Side-chain swaps in a minibinder against a protein-glutamate methylesterase

The target is a protein-glutamate methylesterase from Bacteroidota.

Target sequence (possibly a single domain of the protein): MKSLPTLLVIGGSAGSLEVLMQLLPELKMDWPLAMIIVLHRKADSETLLSDLLSTKTCLCVKEAEEKDILLAGCIYVAPADYHLLIEPDGSLTLDASEKVHYSRPSIDVTFISAAEACGDRLYCLLLSGANMDGAEGLQIVHELGGFTAVQDPETAEASFMPKCAISTAKVDKVLNIREMIDFVRDLKE

Starting minibinder sequence: MSEDERRREAIRRPLNAIIDATHRALHRALERLFAERGGDFTPREQHLAFLGLHMAMHGLKRLVAKI

Backbone model:
């Protein structure tokens, strides 16, 4: 069985895309983790989120597909209207079942499945957003040994999501935009 | 796909269909409960109910996948 790469999962909603657009250009070609991005978004965009993000980074960016395998140096974007789950063998599952409190994808679902698959080889980062999705998942990430980080609410366009996470979960770091860029850029395998 | 794998898939498929139907039914029941009595529950409690349902159903599907 191949070992899973160390994984960074980033979740967010309102205001989070702008943060990603600042972060991704700072990552070099040799950035050593796999990344998953889960954003709440409307399915009516003419441009796929993965296509937009790919213009901002030298890393491989794709929309996640059923049975994809997590690879270091690659960024996987959860598609609209599916939950994205990580299986124990490092493969990805797309799940079209019911929304979780009005959300599909749900950040909580992806955080929890990542924690179950990756344990302490996991970093989770929750960004700007206007609902409570992600907070419960971050607590599970912590309990299973993963690292938890949240965007500083003072820097968030929509502060409710990061505030909810800080009040609900054990959060290892609260990061403003510059701190977040430095933190993610300098992650090691 | 081998004959064994086709046979196992033929067993898994109806079990997963039952899980999906159960998920939909319980999801609608939660929606009705919170529409009628949402004031009795905090937003966090409502969120936990939907999240708990979802993760339980996924856990059942993961067990079915082992067949």
């Amino acid at each position: 069985m191949k070992s899973l790469p160390t994984l960074l999962v980033i979740g967010g909603s309102a205001g989070s895309l702008e943060v990603l657009m600042q972060l991704l250009p700072e990552l070099k070609m040799d950035w050593p983790l796999a990344m998953i991005i889960v954003l709440h978004r409307k399915a009516d965009s003419e441009t796929l989120l993965s296509d937009l993000l790919s213009t901002k980074t030298c890393l491989c960016v794709k929309e996640a597909e059923e049975k994809d395998i997590l690879l270091a140096g690659c960024i996987y974007v959860a598609p609209a209207d599916y939950h994205l789950l990580i299986e124990p063998d490092g493969s990805l599952t797309l799940d079209a079942s019911e929304k979780v409190h009005y959300s599909r994808p749900s950040i909580d679902v992806t955080f929890i499945s990542a924690a179950e698959a990756c344990g302490d080889r996991l970093y989770c980062l929750l960004l700007s957003g206007a609902n409570m999705d992600g907070a419960e998942g971050l607590q599970i990430v912590h309990e299973l040994g993963g690292f938890t980080a949240v965007q500083d609410p003072e820097t968030a366009e929509a502060s409710f999501m990061p505030k909810c996470a800080i009040s609900t979960a054990k959060v290892d770091k609260v990061l403003n935009i510059r701190e977040m860029i430095d933190f993610v850029r300098d992650l090691k395998e | 796909m081998s004959e064994d794998e086709r046979r196992r898939e033929a067993i898994r498929r109806p079990l997963n269909a039952i899980i999906d139907a159960t998920h939909r039914a319980l999801h609608r029941a939660l929606e009705r409960l919170f529409a009628e009595r949402g004031g009795d529950f905090t937003p966090r409690e409502q969120h936990l109910a939907f999240l708990g349902l979802h993760m339980a159903m996924h856990g059942l599907k993961r067990l079915v996948a082992k067949i």

All structures and binding changes described here are predictions of a computational model, not experimental observations.

The first variant swaps binder His27 to Tyr in helix 1 and Pro43 to Glu in helix 2, and predicted affinity rises. Tyr27 rests against target Glu98, as the histidine did. Pro43 only grazed target His101 and Met132, whereas Glu43 forms a hydrogen bond to His101. The new bond is a plausible source of the gain, but the swaps come together and neither can be credited alone. Both are carried forward, and this variant becomes the incumbent, the best design so far and the basis for the next swap.

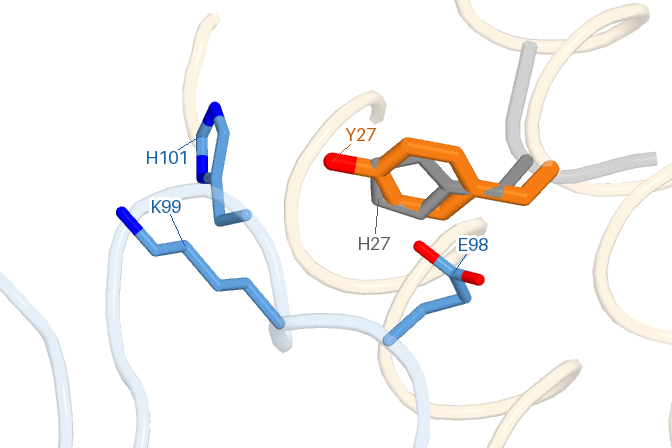
Binder His27 to Tyr, with the old side chain in gray, the new one in orange, and target Glu98, Lys99 and His101 in blue. The close-ups each come from a single predicted structure, whose polar contacts are dashed; the text goes by what most predictions agree on, which may be fewer bonds.

Binder Ala65 to Arg, near the end of helix 2, is predicted to be neutral. The alanine has no lasting contact with the target, while the arginine reaches target Glu87 and forms a salt bridge. A charge pair at the rim of an interface may do little more than repay the cost of displacing water and ordering a long side chain. The incumbent keeps Ala65.

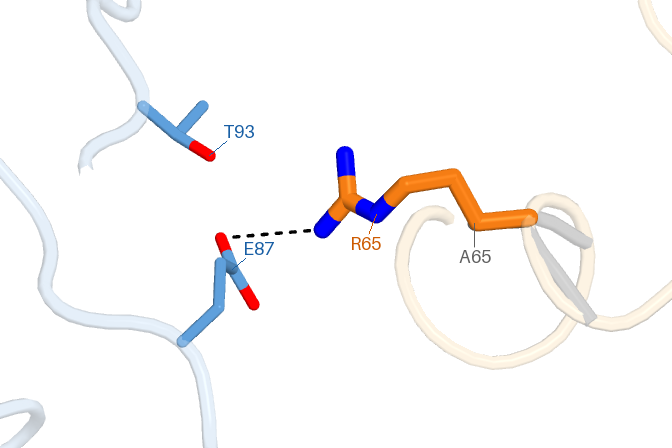
Binder Ala65 to Arg, with target Glu87 and Thr93.

With binder Leu51 to Met, in the middle of helix 2, predicted affinity falls sharply. Leu51 sits among target Val100, Asp108, Ile112 and Glu136. The methionine variant cannot be placed reliably on the target, so there are no new contacts to compare. Both side chains are hydrophobic, which suggests that the site depends on the branched shape of leucine as well as its greasiness. Leu51 stays.

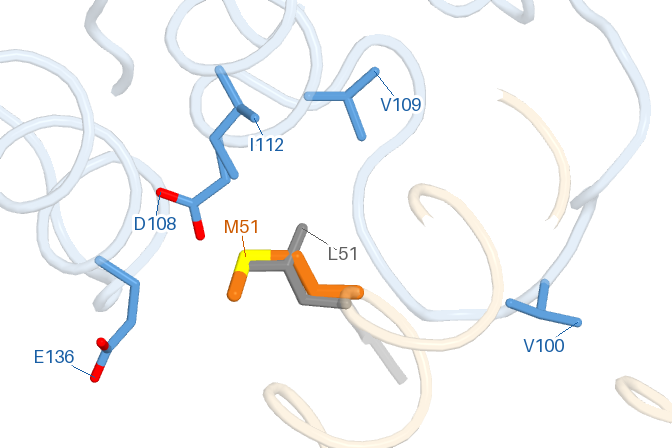
Binder Leu51 to Met, with target Val100, Asp108, Val109, Ile112 and Glu136.

The variant combining binder Arg44 to Phe and Gln46 to Ser, both early in helix 2, comes out far behind in the prediction. In the incumbent, Arg44 forms a salt bridge with target Glu136, and Gln46 just brushes target His101. The model finds no trustworthy binding arrangement for the variant. Phenylalanine cannot pair with a carboxylate, making position 44 the likelier cause, although the serine may contribute. Neither swap is kept.

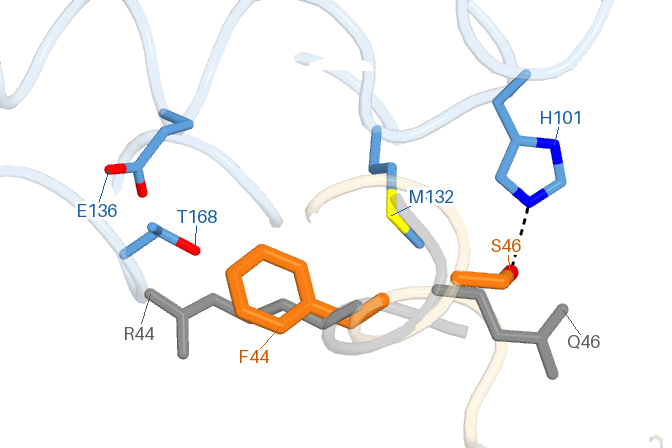
Binder Arg44 to Phe and Gln46 to Ser, with target His101, Met132, Glu136 and Thr168.

Changing binder Leu48 to Phe in helix 2 is expected to give a weaker binder. Old and new side chains both lie against target Glu136, so the ring finds no additional partner. Extra aromatic bulk may be a poor match for this charged neighbor, though the contacts alone do not explain the loss. The leucine is retained.

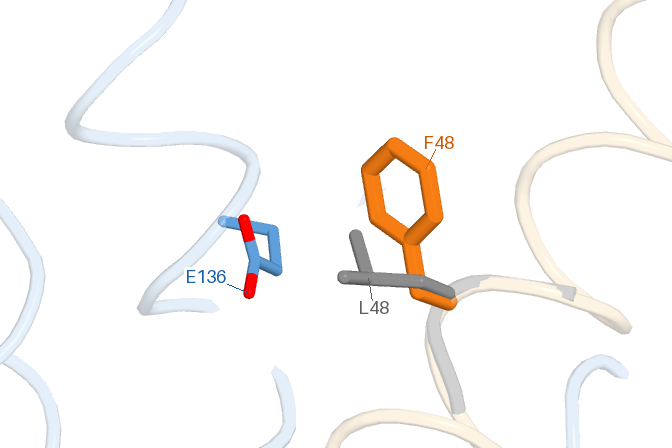
Binder Leu48 to Phe, with target Glu136.

Binder His47 to Arg together with His58 to Gln, both in helix 2, is predicted to be deleterious. His47 hydrogen bonds to target His101 and Asp108 and leans on His101 and Met132. Arg47 still touches His101 and Met132, bonds to the backbone of target Val100, and forms salt bridges with Asp108 and Asp133. Gln58 exchanges the histidine's contact with target Leu85 for a hydrogen bond to Asp95.

Elsewhere, binder Glu43 loses its bond to target His101, and binder Met55 and Arg62 lose touch with target Val109 and Pro88, respectively. The new polar links may come at the expense of the fit along the helix, but the blame cannot be divided between the swaps. The incumbent stands.

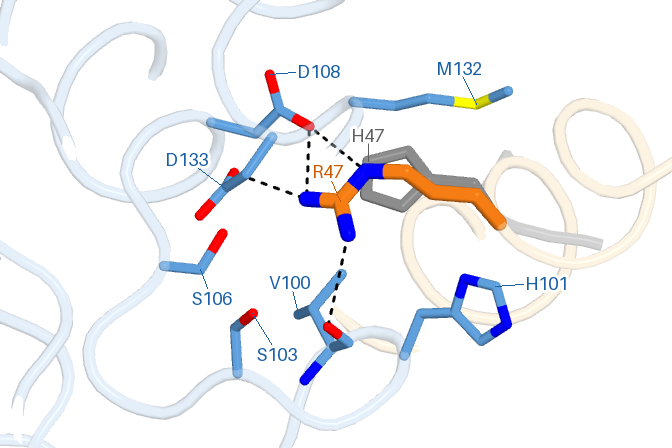
Binder His47 to Arg, with target residues including Val100, His101, Asp108, Met132 and Asp133.

Binder Leu48 to Trp is inferior to the incumbent by the score. Tryptophan contacts target Glu136 as leucine does, but binder Leu51 loses its own contact with that glutamate, and binder Arg62 parts from target Pro88. Taken with the phenylalanine result, this suggests that large rings fit position 48 less well than a moderate aliphatic side chain. The swap is dropped.

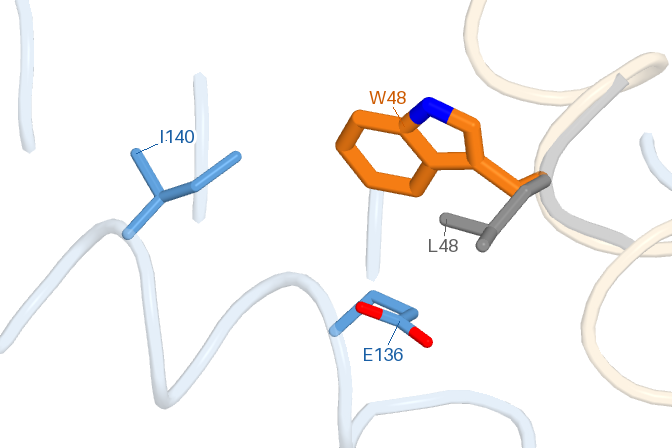
Binder Leu48 to Trp, with target Glu136 and Ile140.

When binder Arg28 to Glu in helix 1 is paired with Arg44 to Asn, predicted affinity falls. Position 28 has no persistent target contact in either form. The short, neutral Asn44 only skims target Met132 and Glu136, and the salt bridge is gone. Also lost are the hydrogen bond from binder His47 to target His101 and the contact of binder Leu51 with target Glu136. Both variants lacking Arg44 fare poorly, which points to a role for its charge and reach, although each carries a second swap. The incumbent is unchanged.

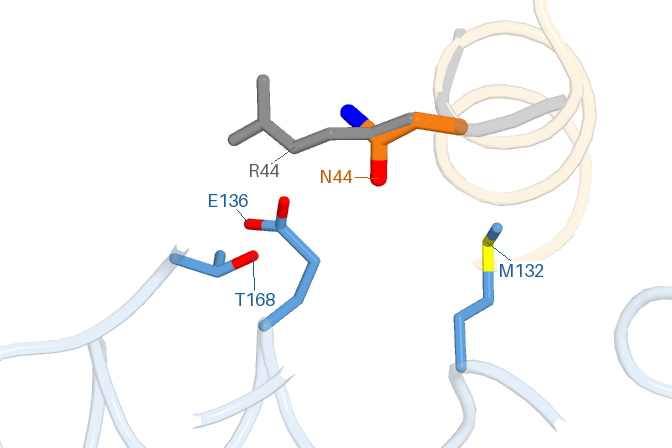
Binder Arg44 to Asn, with target Met132, Glu136 and Thr168.

Binder His58 to Tyr comes out ahead in the prediction. The tyrosine preserves the histidine's contact with target Leu85 and adds a hydrogen bond to target Glu87. A ring tipped with a hydroxyl appears well matched to a patch where a hydrophobic residue lies beside an acid. The earlier glutamine, by comparison, gained a hydrogen bond but gave up Leu85. Tyr58 joins the incumbent.

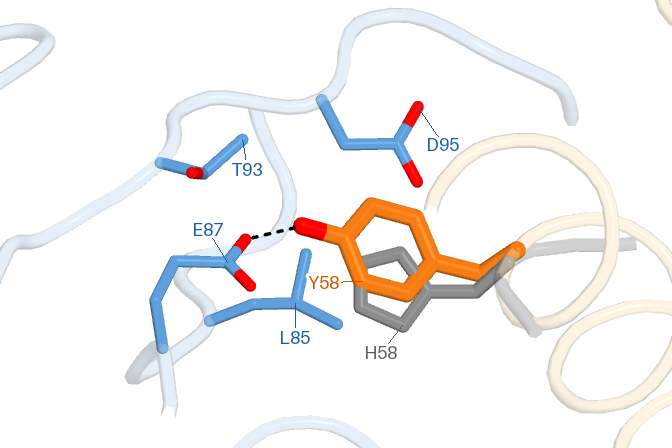
Binder His58 to Tyr, with target Leu85, Glu87, Thr93 and Asp95.

Binder Ala65 to Arg, now in the presence of Tyr58, leaves predicted affinity about level. Once more, a residue with no stable target contact gives way to one that forms a salt bridge with target Glu87. That acid already has binder Tyr58 and Arg62 as partners and may have little to offer another. Ala65 remains.

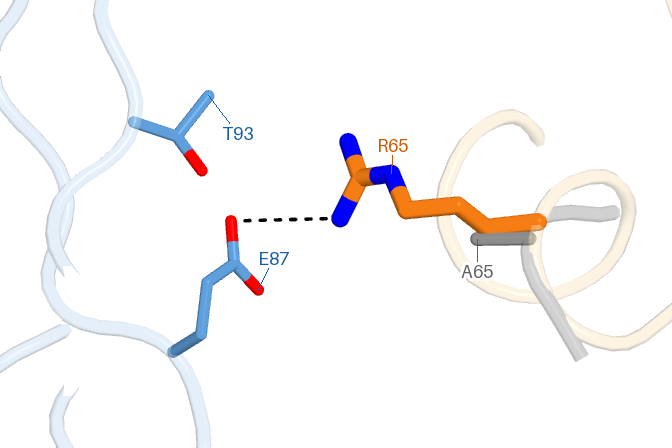
Binder Ala65 to Arg, shown beside target Glu87 and Thr93.

The variant with binder Leu51 to Ile is expected to be a weaker binder. Isoleucine still touches target Asp108 and Glu136 but misses Val100 and Ile112, the leucine's hydrophobic partners. An added contact between binder Glu43 and target His101 does not make up the difference. Isoleucine has the same atoms as leucine but branches closer to the backbone, so shape again seems to matter, as it did with methionine. The incumbent keeps Leu51.

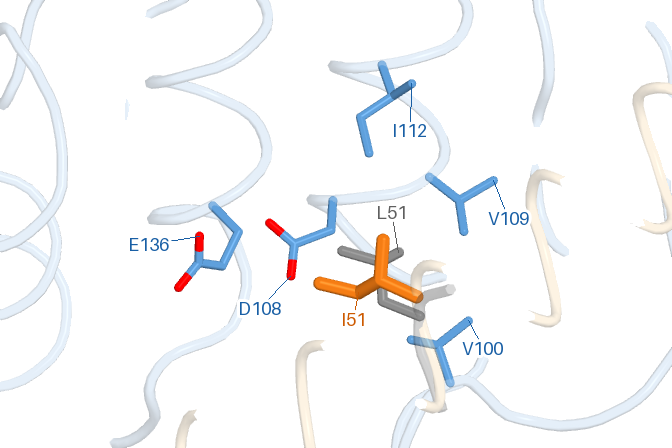
Binder Leu51 to Ile, with target Val100, Asp108, Val109, Ile112 and Glu136.

Swapping binder Phe50 to Tyr in helix 2 is predicted to be neutral. Either ring lies against target Val100 and His101, and the added hydroxyl picks up no hydrogen bond to the target. The shared ring presumably does the work here. Phe50 is left in place.

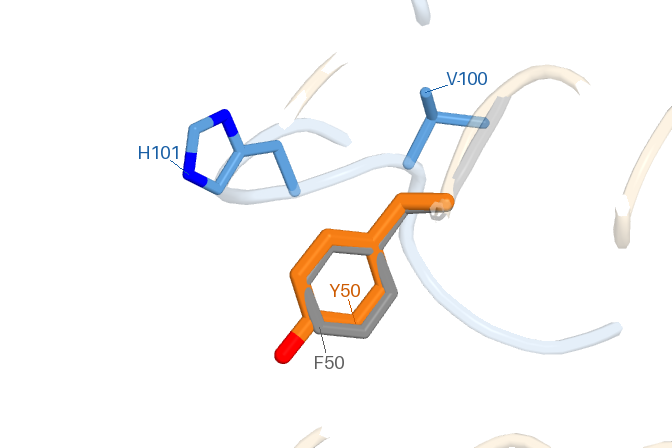
Binder Phe50 to Tyr, with target Val100 and His101.

Binder Glu43 to Tyr combined with Leu51 to Arg is far inferior by the score. The swaps remove the carboxylate that bonds to target His101 and the leucine that fits against target Val100 and Ile112, and no dependable model of the complex emerges. Although target Asp108 and Glu136 are close by, a long, charged arginine probably suits this partly hydrophobic site poorly. That reading agrees with the other swaps at position 51, but Tyr43 may share responsibility. Both are discarded.

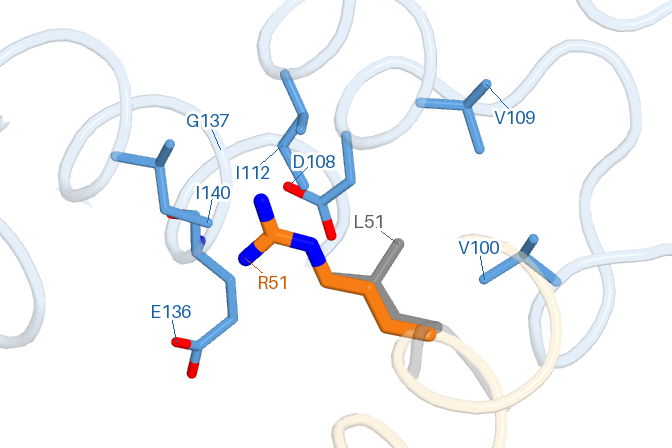
Binder Leu51 to Arg, laid onto the earlier design's pose, with target residues including Val100, Asp108, Ile112 and Glu136.

Shortening binder Glu43 to Asp makes predicted affinity fall. Aspartate carries the same charge but loses the hydrogen bond to target His101, making only glancing contact with it and Met132. Nearby, binder Asp40 gains a backbone hydrogen bond with target His101, and binder Phe41 meets target Tyr102 and Asn131, without rescuing the variant. The extra methylene of glutamate seems to supply the reach needed for the bond, and Glu43 stays.

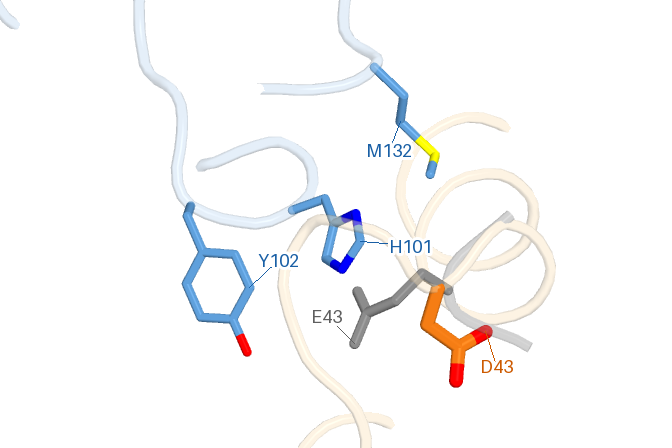
Binder Glu43 to Asp, with target His101, Tyr102 and Met132.

Binder His47 to Gln comes out behind in the prediction. Glutamine reproduces the hydrogen bonds to target His101 and Asp108 and still touches Met132, but it lacks the ring's packing against His101. Binder Glu43 also loses its bond to that residue, while binder Arg44 gains contact with target Met132. The Glu43 bond disappeared in the Arg47 variant too, so the histidine ring may help organize this polar cluster. His47 is retained.

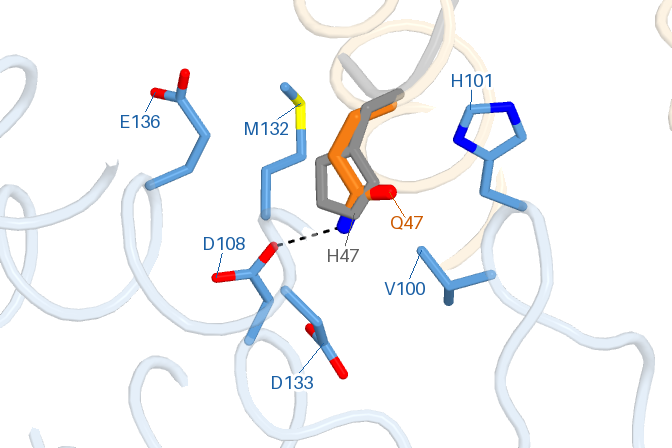
Binder His47 to Gln, with target residues including His101, Asp108 and Met132.

Binder His54 to Phe, in helix 2, is predicted to be beneficial. The histidine touches target His83, Ser97, Val100 and Val109 and hydrogen bonds to Asp95 and the backbone of Glu98. Phenylalanine gives up those bonds and the Ser97 contact, settling against target His83, Leu85, Asp95, Val100 and Val109. Binder Lys61 gains a salt bridge with target Asp95, while binder Met55 loses contact with target Val109. The leucine and valines lining this site probably favor a nonpolar ring, and the lysine may replace the histidine as a polar partner for the aspartate. Phe54 is carried forward.

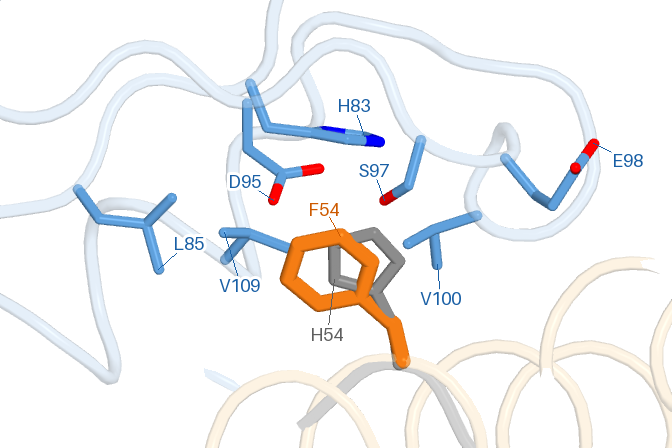
Binder His54 to Phe, with target His83, Leu85, Asp95, Ser97, Glu98, Val100 and Val109.

With binder Leu51 to Met and Phe54 to Met together, the variant is expected to be a much weaker binder. Flexible chains replace the leucine that touches target Val100 and Ile112 and the ring that touches target His83, Leu85 and Val109. The modelled placement is too uncertain to read contacts from. Met51 alone already caused a large drop, so little can be concluded about Met54. Neither swap is adopted.

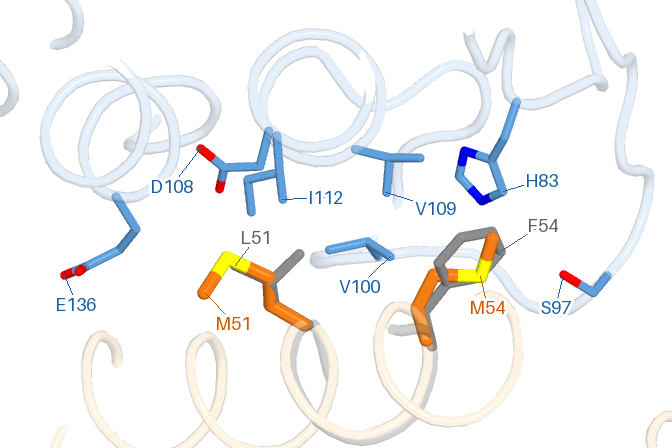
Binder Leu51 to Met and Phe54 to Met, with target residues including His83, Val100, Val109 and Ile112.

The best design overall carries His27 to Tyr, Pro43 to Glu, His54 to Phe and His58 to Tyr. It comes out far ahead of the starting design in the prediction, and its interface is modelled with confidence.

Final minibinder sequence: MSEDERRREAIRRPLNAIIDATHRALYRALERLFAERGGDFTEREQHLAFLGLFMAMYGLKRLVAKI

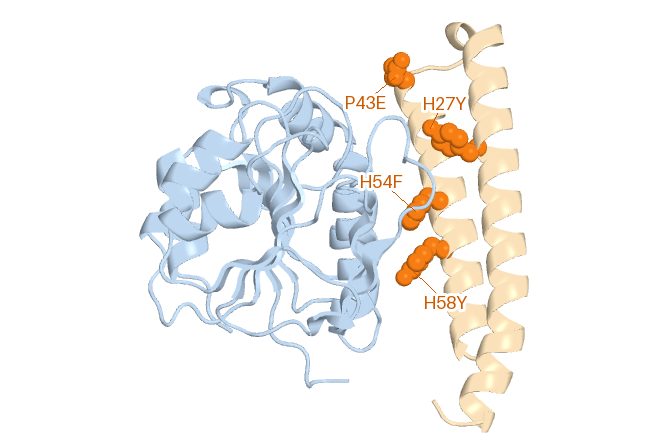
The whole final complex, with the target in pale blue, the binder in pale orange, and the side chains that differ from the start as orange spheres.

Against this target, the predictions favor a binder whose second helix presents a closely fitted hydrophobic center with polar partners on either side. They favor leucine at binder position 51, against target Val100 and Ile112, and phenylalanine at 54, among target His83, Leu85, Val100 and Val109. Tyrosine at 58 both covers target Leu85 and bonds to Glu87. Position 50 accepts either phenylalanine or tyrosine over target Val100 and His101.

Toward the start of that helix, the favored binder residues are Glu43 and His47, which bond to target His101, with His47 also reaching target Asp108. Binder Arg44, paired with target Glu136, looks worth keeping, though it is never swapped alone. At the other end, binder Lys61 pairs with target Asp95, and binder Arg62 with target Glu87 and Glu116. These contacts are modelled but not probed individually, as are those of binder Met55 with target Ile112 and of binder His23, Arg24 and Tyr27 with target Glu98.

The predictions disfavor even conservative replacements of binder Leu51, large aromatic rings in place of Leu48, a shorter acid at 43 and glutamine at 47. They give no reward for an extra salt bridge from position 65. On this surface they appear to favor side chains of well-matched shape and reach over the simple addition of polar contacts.